# Antibody replacements against a lipoyl-binding domain

The target, a lipoyl-binding domain-containing protein: MAEEVHAEIVASVLEVLVKKGDAIAAGDTIVLLESMKMEIPVLAEVAGTIGDVSVSVGDVIQAGDLIAVIDD

The starting antibody Fv: VH: QVQLVQSGAEVKKPGASVKVSCKASGYTFTSSAIHWVRQAPGQGLEWMGYIIIFNGVANYHQNFKDRVTMTRDTSISTAYMELSRLRSDDTAVYYCARFDLNSPDQPPLDPWGQGTTVTVSS VL: DIVMSQSPSSLSASVGDRVTITCKSSQSLLDSDNGNNYLAWYQQKPGKSPKLLIYWASILHSGVPDRFSGSGSGTDFTLTISSLQPEDFATYYCQQSYKGVTFGQGTKLEIK

Computed backbone of the complex, before any changes:
């Protein structure tokens, strides 16, 4: 069962806290975004294993852009 | 038309809690933050914190951190601010204001709700 | 907190006057990476909620008359009303959003 994590907002990527192969729990932070100086964590909604990370620090992302995939 | 409509005036006793609602319309609620700002009678504006709507994560000013809770219900496009252990110097007008996160070109804190008067008296 | 100091605290002026309000921050509001100053100006009339006038120090918000302008960078900012109108009777606030949010103490503009 794979879960795709998509951006809900326009933001820049401040930190990427996961890499492919990491175990992740629901509520864990995948990336930290910044919009207009507000720091905005993107949280995992399900537990699993990170299967892909589609963003890098410094990227500007749009609503709907893929951030990560969580496999299980 | 983008609009924030707040709940009506409240009169409370010291030690009570108040929960103010802020209903959004005319835009994508989940692509926004809601900020809460209060204004005591004859005073300036005091920022209390914000909530990021899509994930419900809040960030509070240190002065309110132990007494304030900000929540939202996305099914009815409504944000909430609850302030507990009220005291007389919490008497103020409480505003919600939108911060649109749908574009990097968007203005900050626009629009504001009409305000909710909270009076704390024995 | 970043402290925002407005000057003057109150001001009397006549219709048609040029009005200048200043705002000074305790820290720079300029993000050197994107070149933006995280500074906004609001107008508040008695019994009403604040209205946004200017953001990013100098960008006029949609629907705001062009007699309003903003300038400055870093720590020193100015709101100017080029020709004061009767409806400009209000209190004006500057606001930083570089780190949290802080407002200036306000400037009350009265008609002479």
């Amino acid at each position: 069962m794979a879960e795709e994590v998509h951006a809900e907002i326009v933001a820049s990527v401040l930190e990427v806290l996961v890499k492919k192969g990491d175990a992740i729990a629901a509520g864990d932070t995948i990336v930290l975004l910044e919009s207009m100086k507000m720091e905005i964590p993107v949280l995992a909604e399900v537990a699993g294993t990170i299967g892909d990370v589609s963003v890098s620090v410094g990227d500007v992302i749009q609503a709907g852009d893929l951030i990560a995939v969580i496999d299980d | 038309q983008v609009q924030l409509v707040q709940s009506g005036a409240e009169v409370k006793k010291p030690g009570a809690s108040v929960k103010v609602s802020c209903k959004a319309s005319g835009y994508t609620f989940t692509s926004s933050a809601i900020h809460w700002v209060r204004q005591a009678p004859g005073q300036g504006l005091e920022w209390m914190g914000y909530i990021i709507i899509f994930n419900g994560v809040a960030n509070y000013h240190q002065n309110f951190k132990d007494r304030v809770t900000m929540t939202r219900d996305t099914s009815i496009s409504t944000a909430y601010m609850e302030l507990s252990r009220l005291r007389s110097d919490d008497t103020a007008v409480y505003y919600c204001a939108r911060f649109d996160l749908n574009s990097p070109d968007q203005p900050p804190l626009d629009p504001w709700g009409q305000g909710t008067t909270v009076t704390v008296s024995s | 907190d970043i402290v925002m100091s407005q000057s003057p605290s109150s001001l009397s002026a006549s219709v048609g006057d040029r009005v200048t309000i200043t705002c000074k921050s305790s820290q720079s509001l300029l993000d050197s990476d994107n070149g933006n100053n995280y500074l906004a100006w609001y107008q508040q009339k008695p019994g009403k909620s604040p209205k946004l006038l200017i953001y990013w120090a100098s960008i006029l918000h949609s629907g705001v008359p062009d007699r309003f302008s903003g300038s400055g960078s870093g720590t020193d900012f100015t709101l100017t009303i080029s020709s004061l109108q009767p409806e400009d009777f209000a209190t004006y606030y500057c606001q930083q959003s570089y780190k949290g949010v802080t407002f200036g103490q306000g400037t009350k503009l009265e008609i002479k």

The site centers on two target stretches, E8 to A11 and S35 to L43. The heavy chain covers a hydrophobic surface formed by target I9, V10, M36, M38, I40 and P41, while the light chain meets target M36 and K37. Binder residues are marked heavy or light and numbered sequentially along each chain.

All structures and binding effects here are computed estimates that only experiments could confirm. Each mutant is built on the baseline, the best design so far, and compared with it.

## Light Y98F

Does light Y98F make a better binder than the baseline? No, predicted binding is about equal.

Either ring at this CDR-L3 position rests against target K37, suggesting that the tyrosine hydroxyl adds little. The starting design remains the baseline.

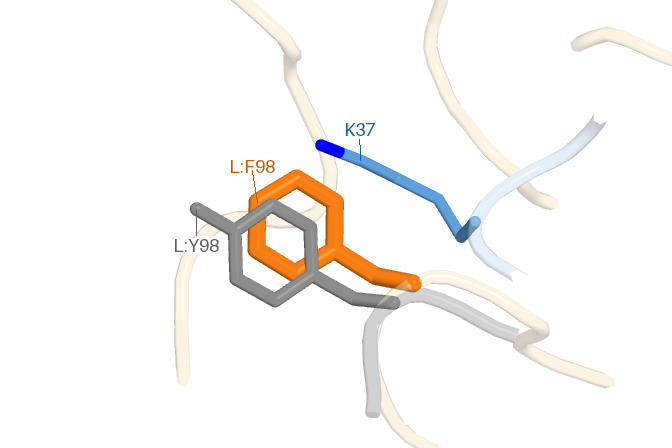
Light Y98F beside target K37, with the old side chain gray, the new one orange and the target blue. The close-ups each come from a single predicted structure, whose polar contacts are dashed; the description keeps to bonds found in a majority of the models.

## Heavy S31N and Y50W

Is the mutant with heavy S31N and Y50W worth synthesizing for tighter binding? No, it is predicted to bind worse.

In CDR-H1, heavy N31 only grazes the target, as serine does. Heavy W50 in CDR-H2 still meets target M38, but heavy A33 and H35 lose that methionine. The larger ring may crowd its niche, though neither replacement is tested alone.

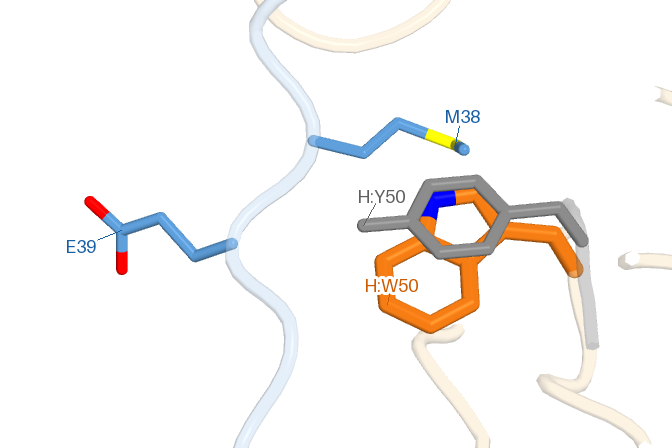
Heavy Y50W with target M38 and E39.

## Heavy I52D

Is heavy I52D likely to make the binder stickier? No, it is expected to be far less sticky.

Heavy I52 in CDR-H2 lies against target I40. With aspartate, the binder cannot be placed reliably, so its new contacts are unknown. Burying a charge against a hydrophobic side chain is a plausible cost.

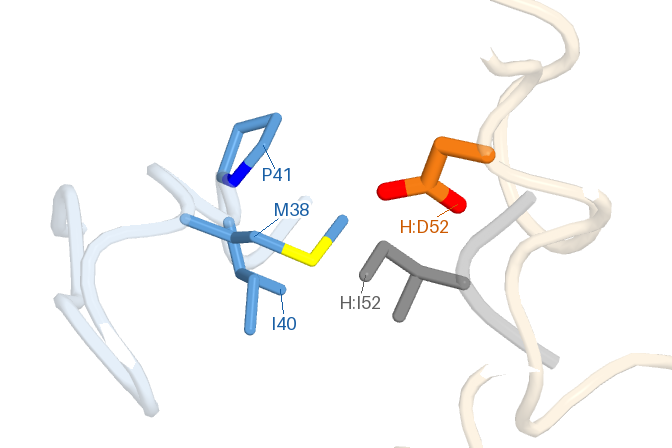
Heavy I52D with target M38, I40 and P41.

## Heavy S103T and light Y38W

Do heavy S103T and light Y38W together beat the baseline? Yes, predicted binding is better, and both carry forward.

In CDR-L1, tryptophan keeps tyrosine's contacts with target M36 and K37, and its broader ring may cover their nonpolar portions more fully. In CDR-H3, heavy T103 gives up serine's faint touch on target V10, while heavy L101 gains target S35 and M36. Light W56 loses target M36, and light D31 no longer nestles against target K37. Either replacement could contribute to the net gain.

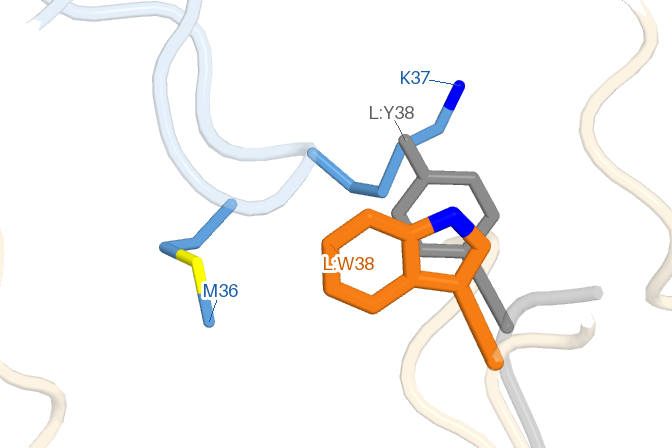
Light Y38W with target M36 and K37.

## Heavy A33G and P104S

Would heavy A33G with P104S be worth making to tighten binding? Probably not; computed binding looks unchanged.

Glycine removes the CDR-H1 methyl group that meets target M38, and serine in CDR-H3 loosens proline's contact with target V10. Heavy L101 trades target S35 for I40, which may compensate. The baseline stays.

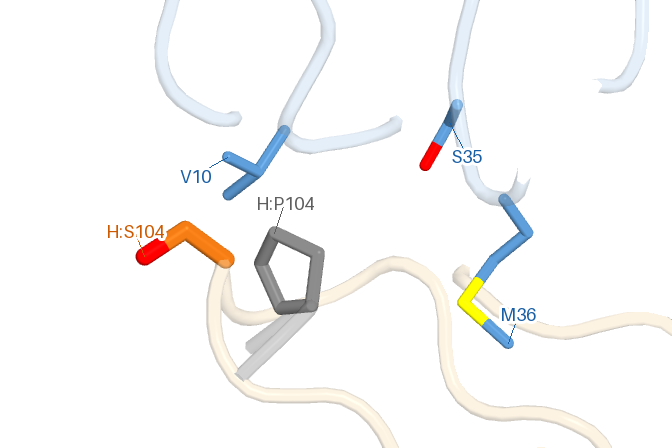
Heavy P104S with target V10, S35 and M36.

## Heavy P104H and light S97W

Are heavy P104H and light S97W likely to strengthen the binder's hold? No, the predicted hold is weaker.

Histidine keeps proline's contact with target V10. In CDR-L3, light S97 merely brushes target M36 and K37, whereas tryptophan settles against the methionine. These contacts do not explain the decline.

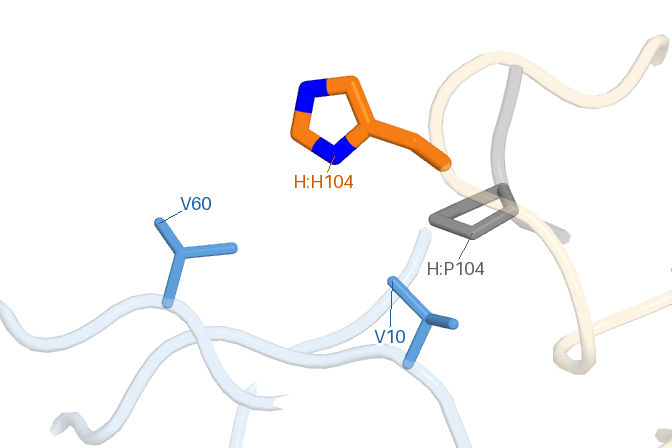
Heavy P104H with target V10 and V60, the old binder overlaid on the new pose.

## Heavy I52E and L101Y

Is the mutant with heavy I52E and L101Y a better binder? No, it is predicted to bind far worse.

In the baseline, heavy I52 meets target I40, while heavy L101 fits among target I9, S35 and M36 and forms a backbone-to-backbone hydrogen bond with target V10. The mutant has no dependable bound structure. Glutamate probably repeats aspartate's charge problem, and tyrosine may be too bulky, but their effects cannot be separated.

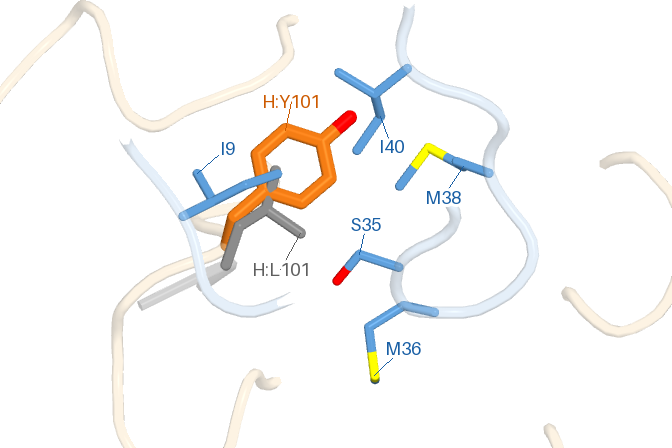
Heavy L101Y with target I9, S35, M36, M38 and I40.

## Heavy F54N and light S97E

If the goal is tighter binding, do heavy F54N and light S97E merit synthesis? No, expected binding is far worse.

Heavy F54 in CDR-H2 spans target E8, I9 and I40, and light S97 skims target M36 and K37. How the mutant sits is uncertain. Asparagine removes a broad nonpolar face, and any attraction between glutamate and target K37 appears insufficient to compensate.

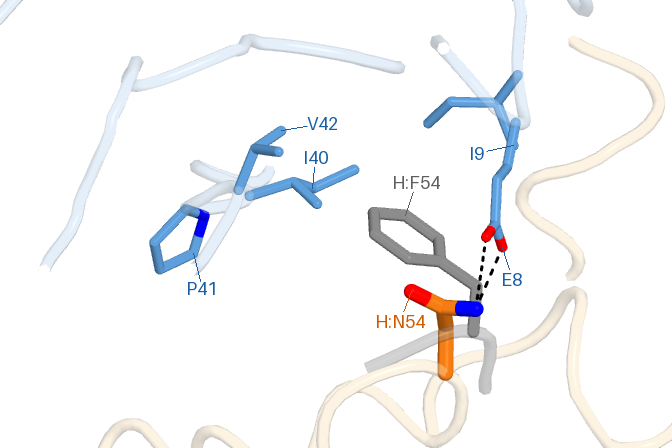
Heavy F54N with target E8, I9, I40, P41 and V42.

## Heavy P108G and light Y98F

Should heavy P108G with light Y98F make the antibody stickier? No, it is modelled as less sticky.

Light F98 still meets target K37. Glycine loses proline's slight contact with target M36, and heavy L101 loses both target S35 and its backbone bond to target V10. Since light Y98F alone is neutral in the starting design, suspicion falls on glycine, which may loosen CDR-H3.

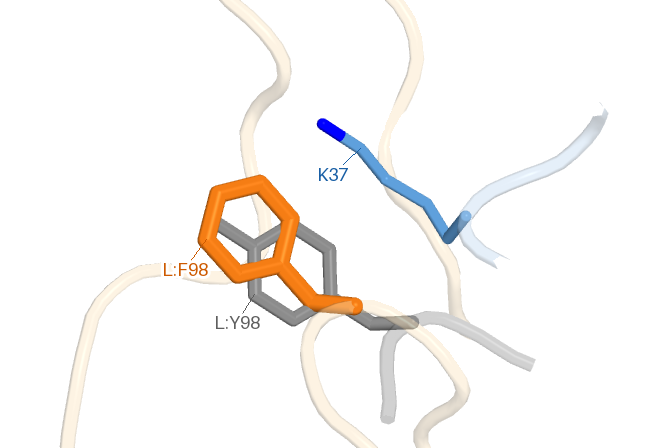
Light Y98F with target K37.

## Heavy I52V

Does heavy I52V improve on the baseline? Yes, it is predicted to bind better and becomes the new baseline.

Valine is one carbon smaller than isoleucine but still branched and hydrophobic, and it keeps the contact with target I40. Nearby, heavy F54 now also reaches target V42. Trimming one side chain may let its neighbor settle more fully.

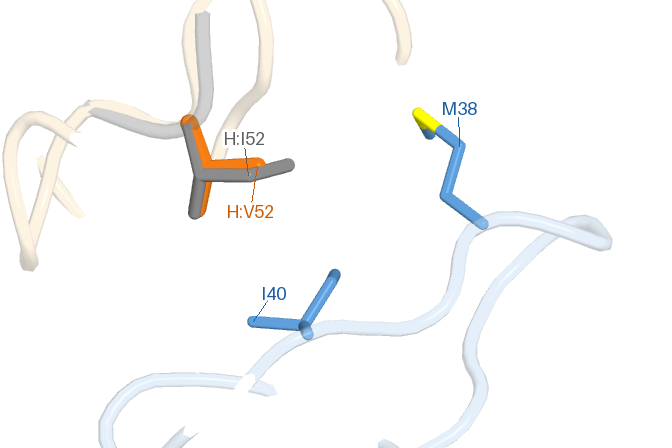
Heavy I52V with target M38 and I40.

## Heavy S31D and F99W

Is heavy S31D with F99W worth making for higher affinity? No, predicted affinity is far lower.

In this baseline, heavy S31 hydrogen-bonds to the backbone of target E8. Aspartate loses that bond and may be repelled by the glutamate. Heavy W99 in CDR-H3 retains phenylalanine's contacts with target M36 and M38, but heavy L101 loses target I9 and its backbone bond to target V10, perhaps displaced by the larger ring. New contacts, including hydrogen bonds to target E39 and S35, do not make up the difference.

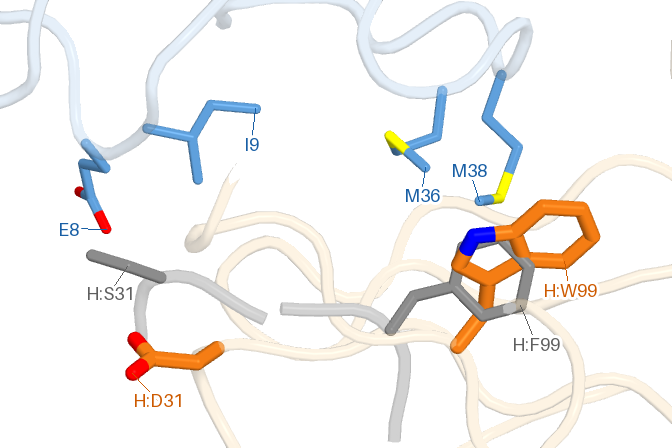
Heavy F99W and S31D with target E8, I9, M36 and M38.

## Heavy Y50F and N102T

Are heavy Y50F and N102T likely to tighten the grip? No, the computed grip is far weaker.

Heavy F50 lies against target M38, as tyrosine does. In CDR-H3, heavy N102 grazes target V10 and A63, and threonine only the former. Such small contact changes leave the large decline unexplained.

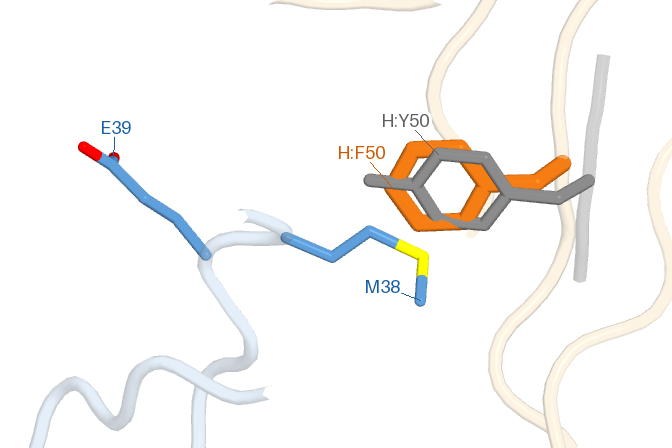
Heavy Y50F with target M38 and E39.

## Heavy V52I and F54I

Do heavy V52I and F54I give a better binder? No, predicted binding is far worse.

The restored heavy I52 meets target M38 as well as I40, but heavy I54 keeps only target E8, losing I9, I40 and V42. The hydrogen bonds from heavy S31 and L101 to the target backbone also disappear. Undoing the valine probably costs something, and losing the ring plausibly adds to it.

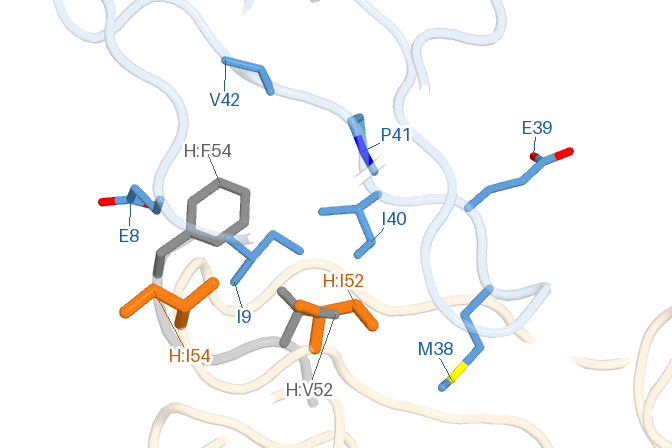
Heavy F54I and V52I with target E8, I9 and M38 through V42.

## Heavy P104L and Q106N

Is the mutant with heavy P104L and Q106N worth synthesizing? Yes, it is expected to bind better, and both replacements carry forward.

In CDR-H3, leucine sits against target V10 as proline does, and asparagine, like glutamine, only brushes target M36. Leucine may fit the hydrophobic valine more closely, but the unchanged partners do not reveal which replacement helps.

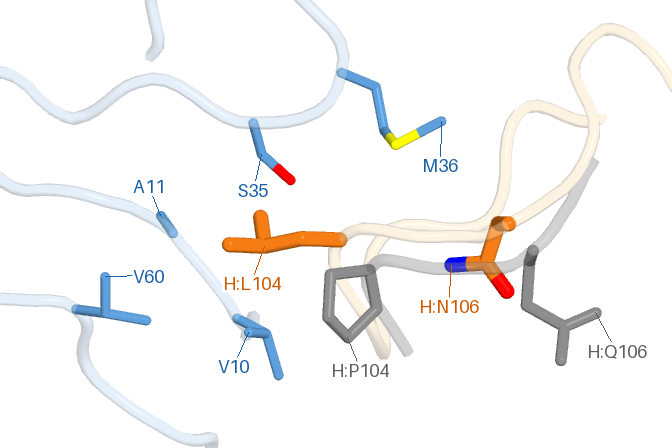
Heavy P104L and Q106N with target V10, A11, S35, M36 and V60.

## Heavy F54N and light S97Y

Is heavy F54N with light S97Y likely to be stickier? No, it is predicted to be far less sticky.

Heavy N54 only skims target E8 and I9 and gives up the ring's contacts with target I40 and V42. Light Y97 keeps serine's faint touch on target K37 but not M36, while heavy L104 gains target V60. Every mutant lacking heavy F54 fares far worse, which implicates the ring, although each carries another replacement.

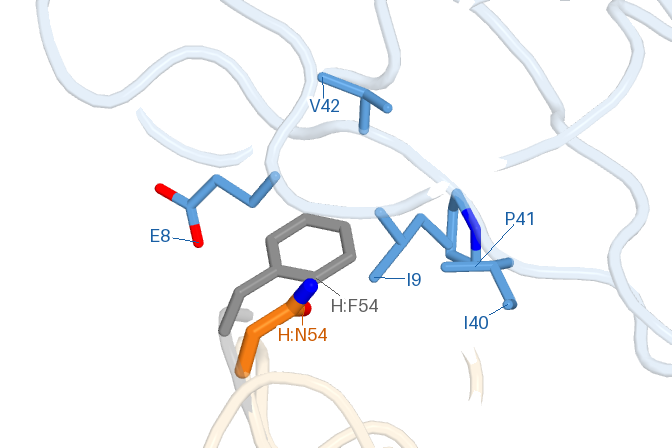
Heavy F54N with target E8, I9, I40, P41 and V42.

## What the target wants

The best design carries heavy I52V, S103T, P104L and Q106N with light Y38W. It is predicted to bind far better than the start, with a confidently modelled interface.

Its sequence: VH: QVQLVQSGAEVKKPGASVKVSCKASGYTFTSSAIHWVRQAPGQGLEWMGYIVIFNGVANYHQNFKDRVTMTRDTSISTAYMELSRLRSDDTAVYYCARFDLNTLDNPPLDPWGQGTTVTVSS VL: DIVMSQSPSSLSASVGDRVTITCKSSQSLLDSDNGNNWLAWYQQKPGKSPKLLIYWASILHSGVPDRFSGSGSGTDFTLTISSLQPEDFATYYCQQSYKGVTFGQGTKLEIK

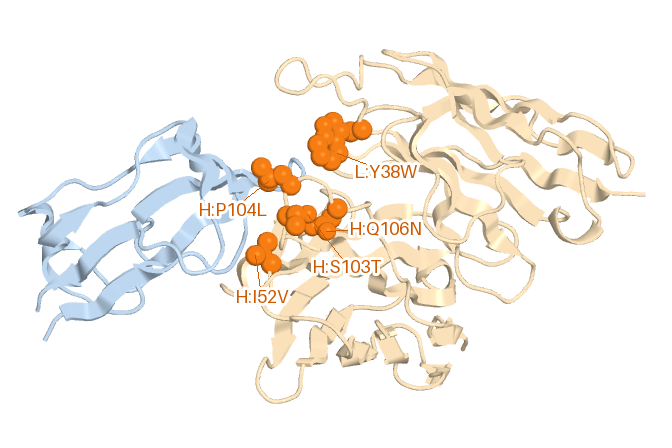
The final complex, with the target pale blue, the binder pale orange and side chains that differ from the start as orange spheres.

The predictions favor closely fitted hydrophobic side chains: valine at heavy 52 against target I40, phenylalanine at heavy 54 across target E8, I9, I40 and V42, and heavy Y50 and F99 around target M38. Heavy L101 bridges the two target stretches. Light W38 over target M36 and K37, and heavy L104 on target V10, are each favored as part of a pair of replacements.

Polar contacts complete the modelled interface. Heavy S31, N55 and L101 hydrogen-bond to the target backbone at E8, P41 and V10 respectively, and light D31 forms a salt bridge with target K37.

The predictions disfavor acidic residues at heavy 52. On the less certain evidence of paired replacements, they also discourage removing the heavy 54 ring, changing heavy Y50, enlarging heavy F99 or light S97, and putting glycine at heavy 108.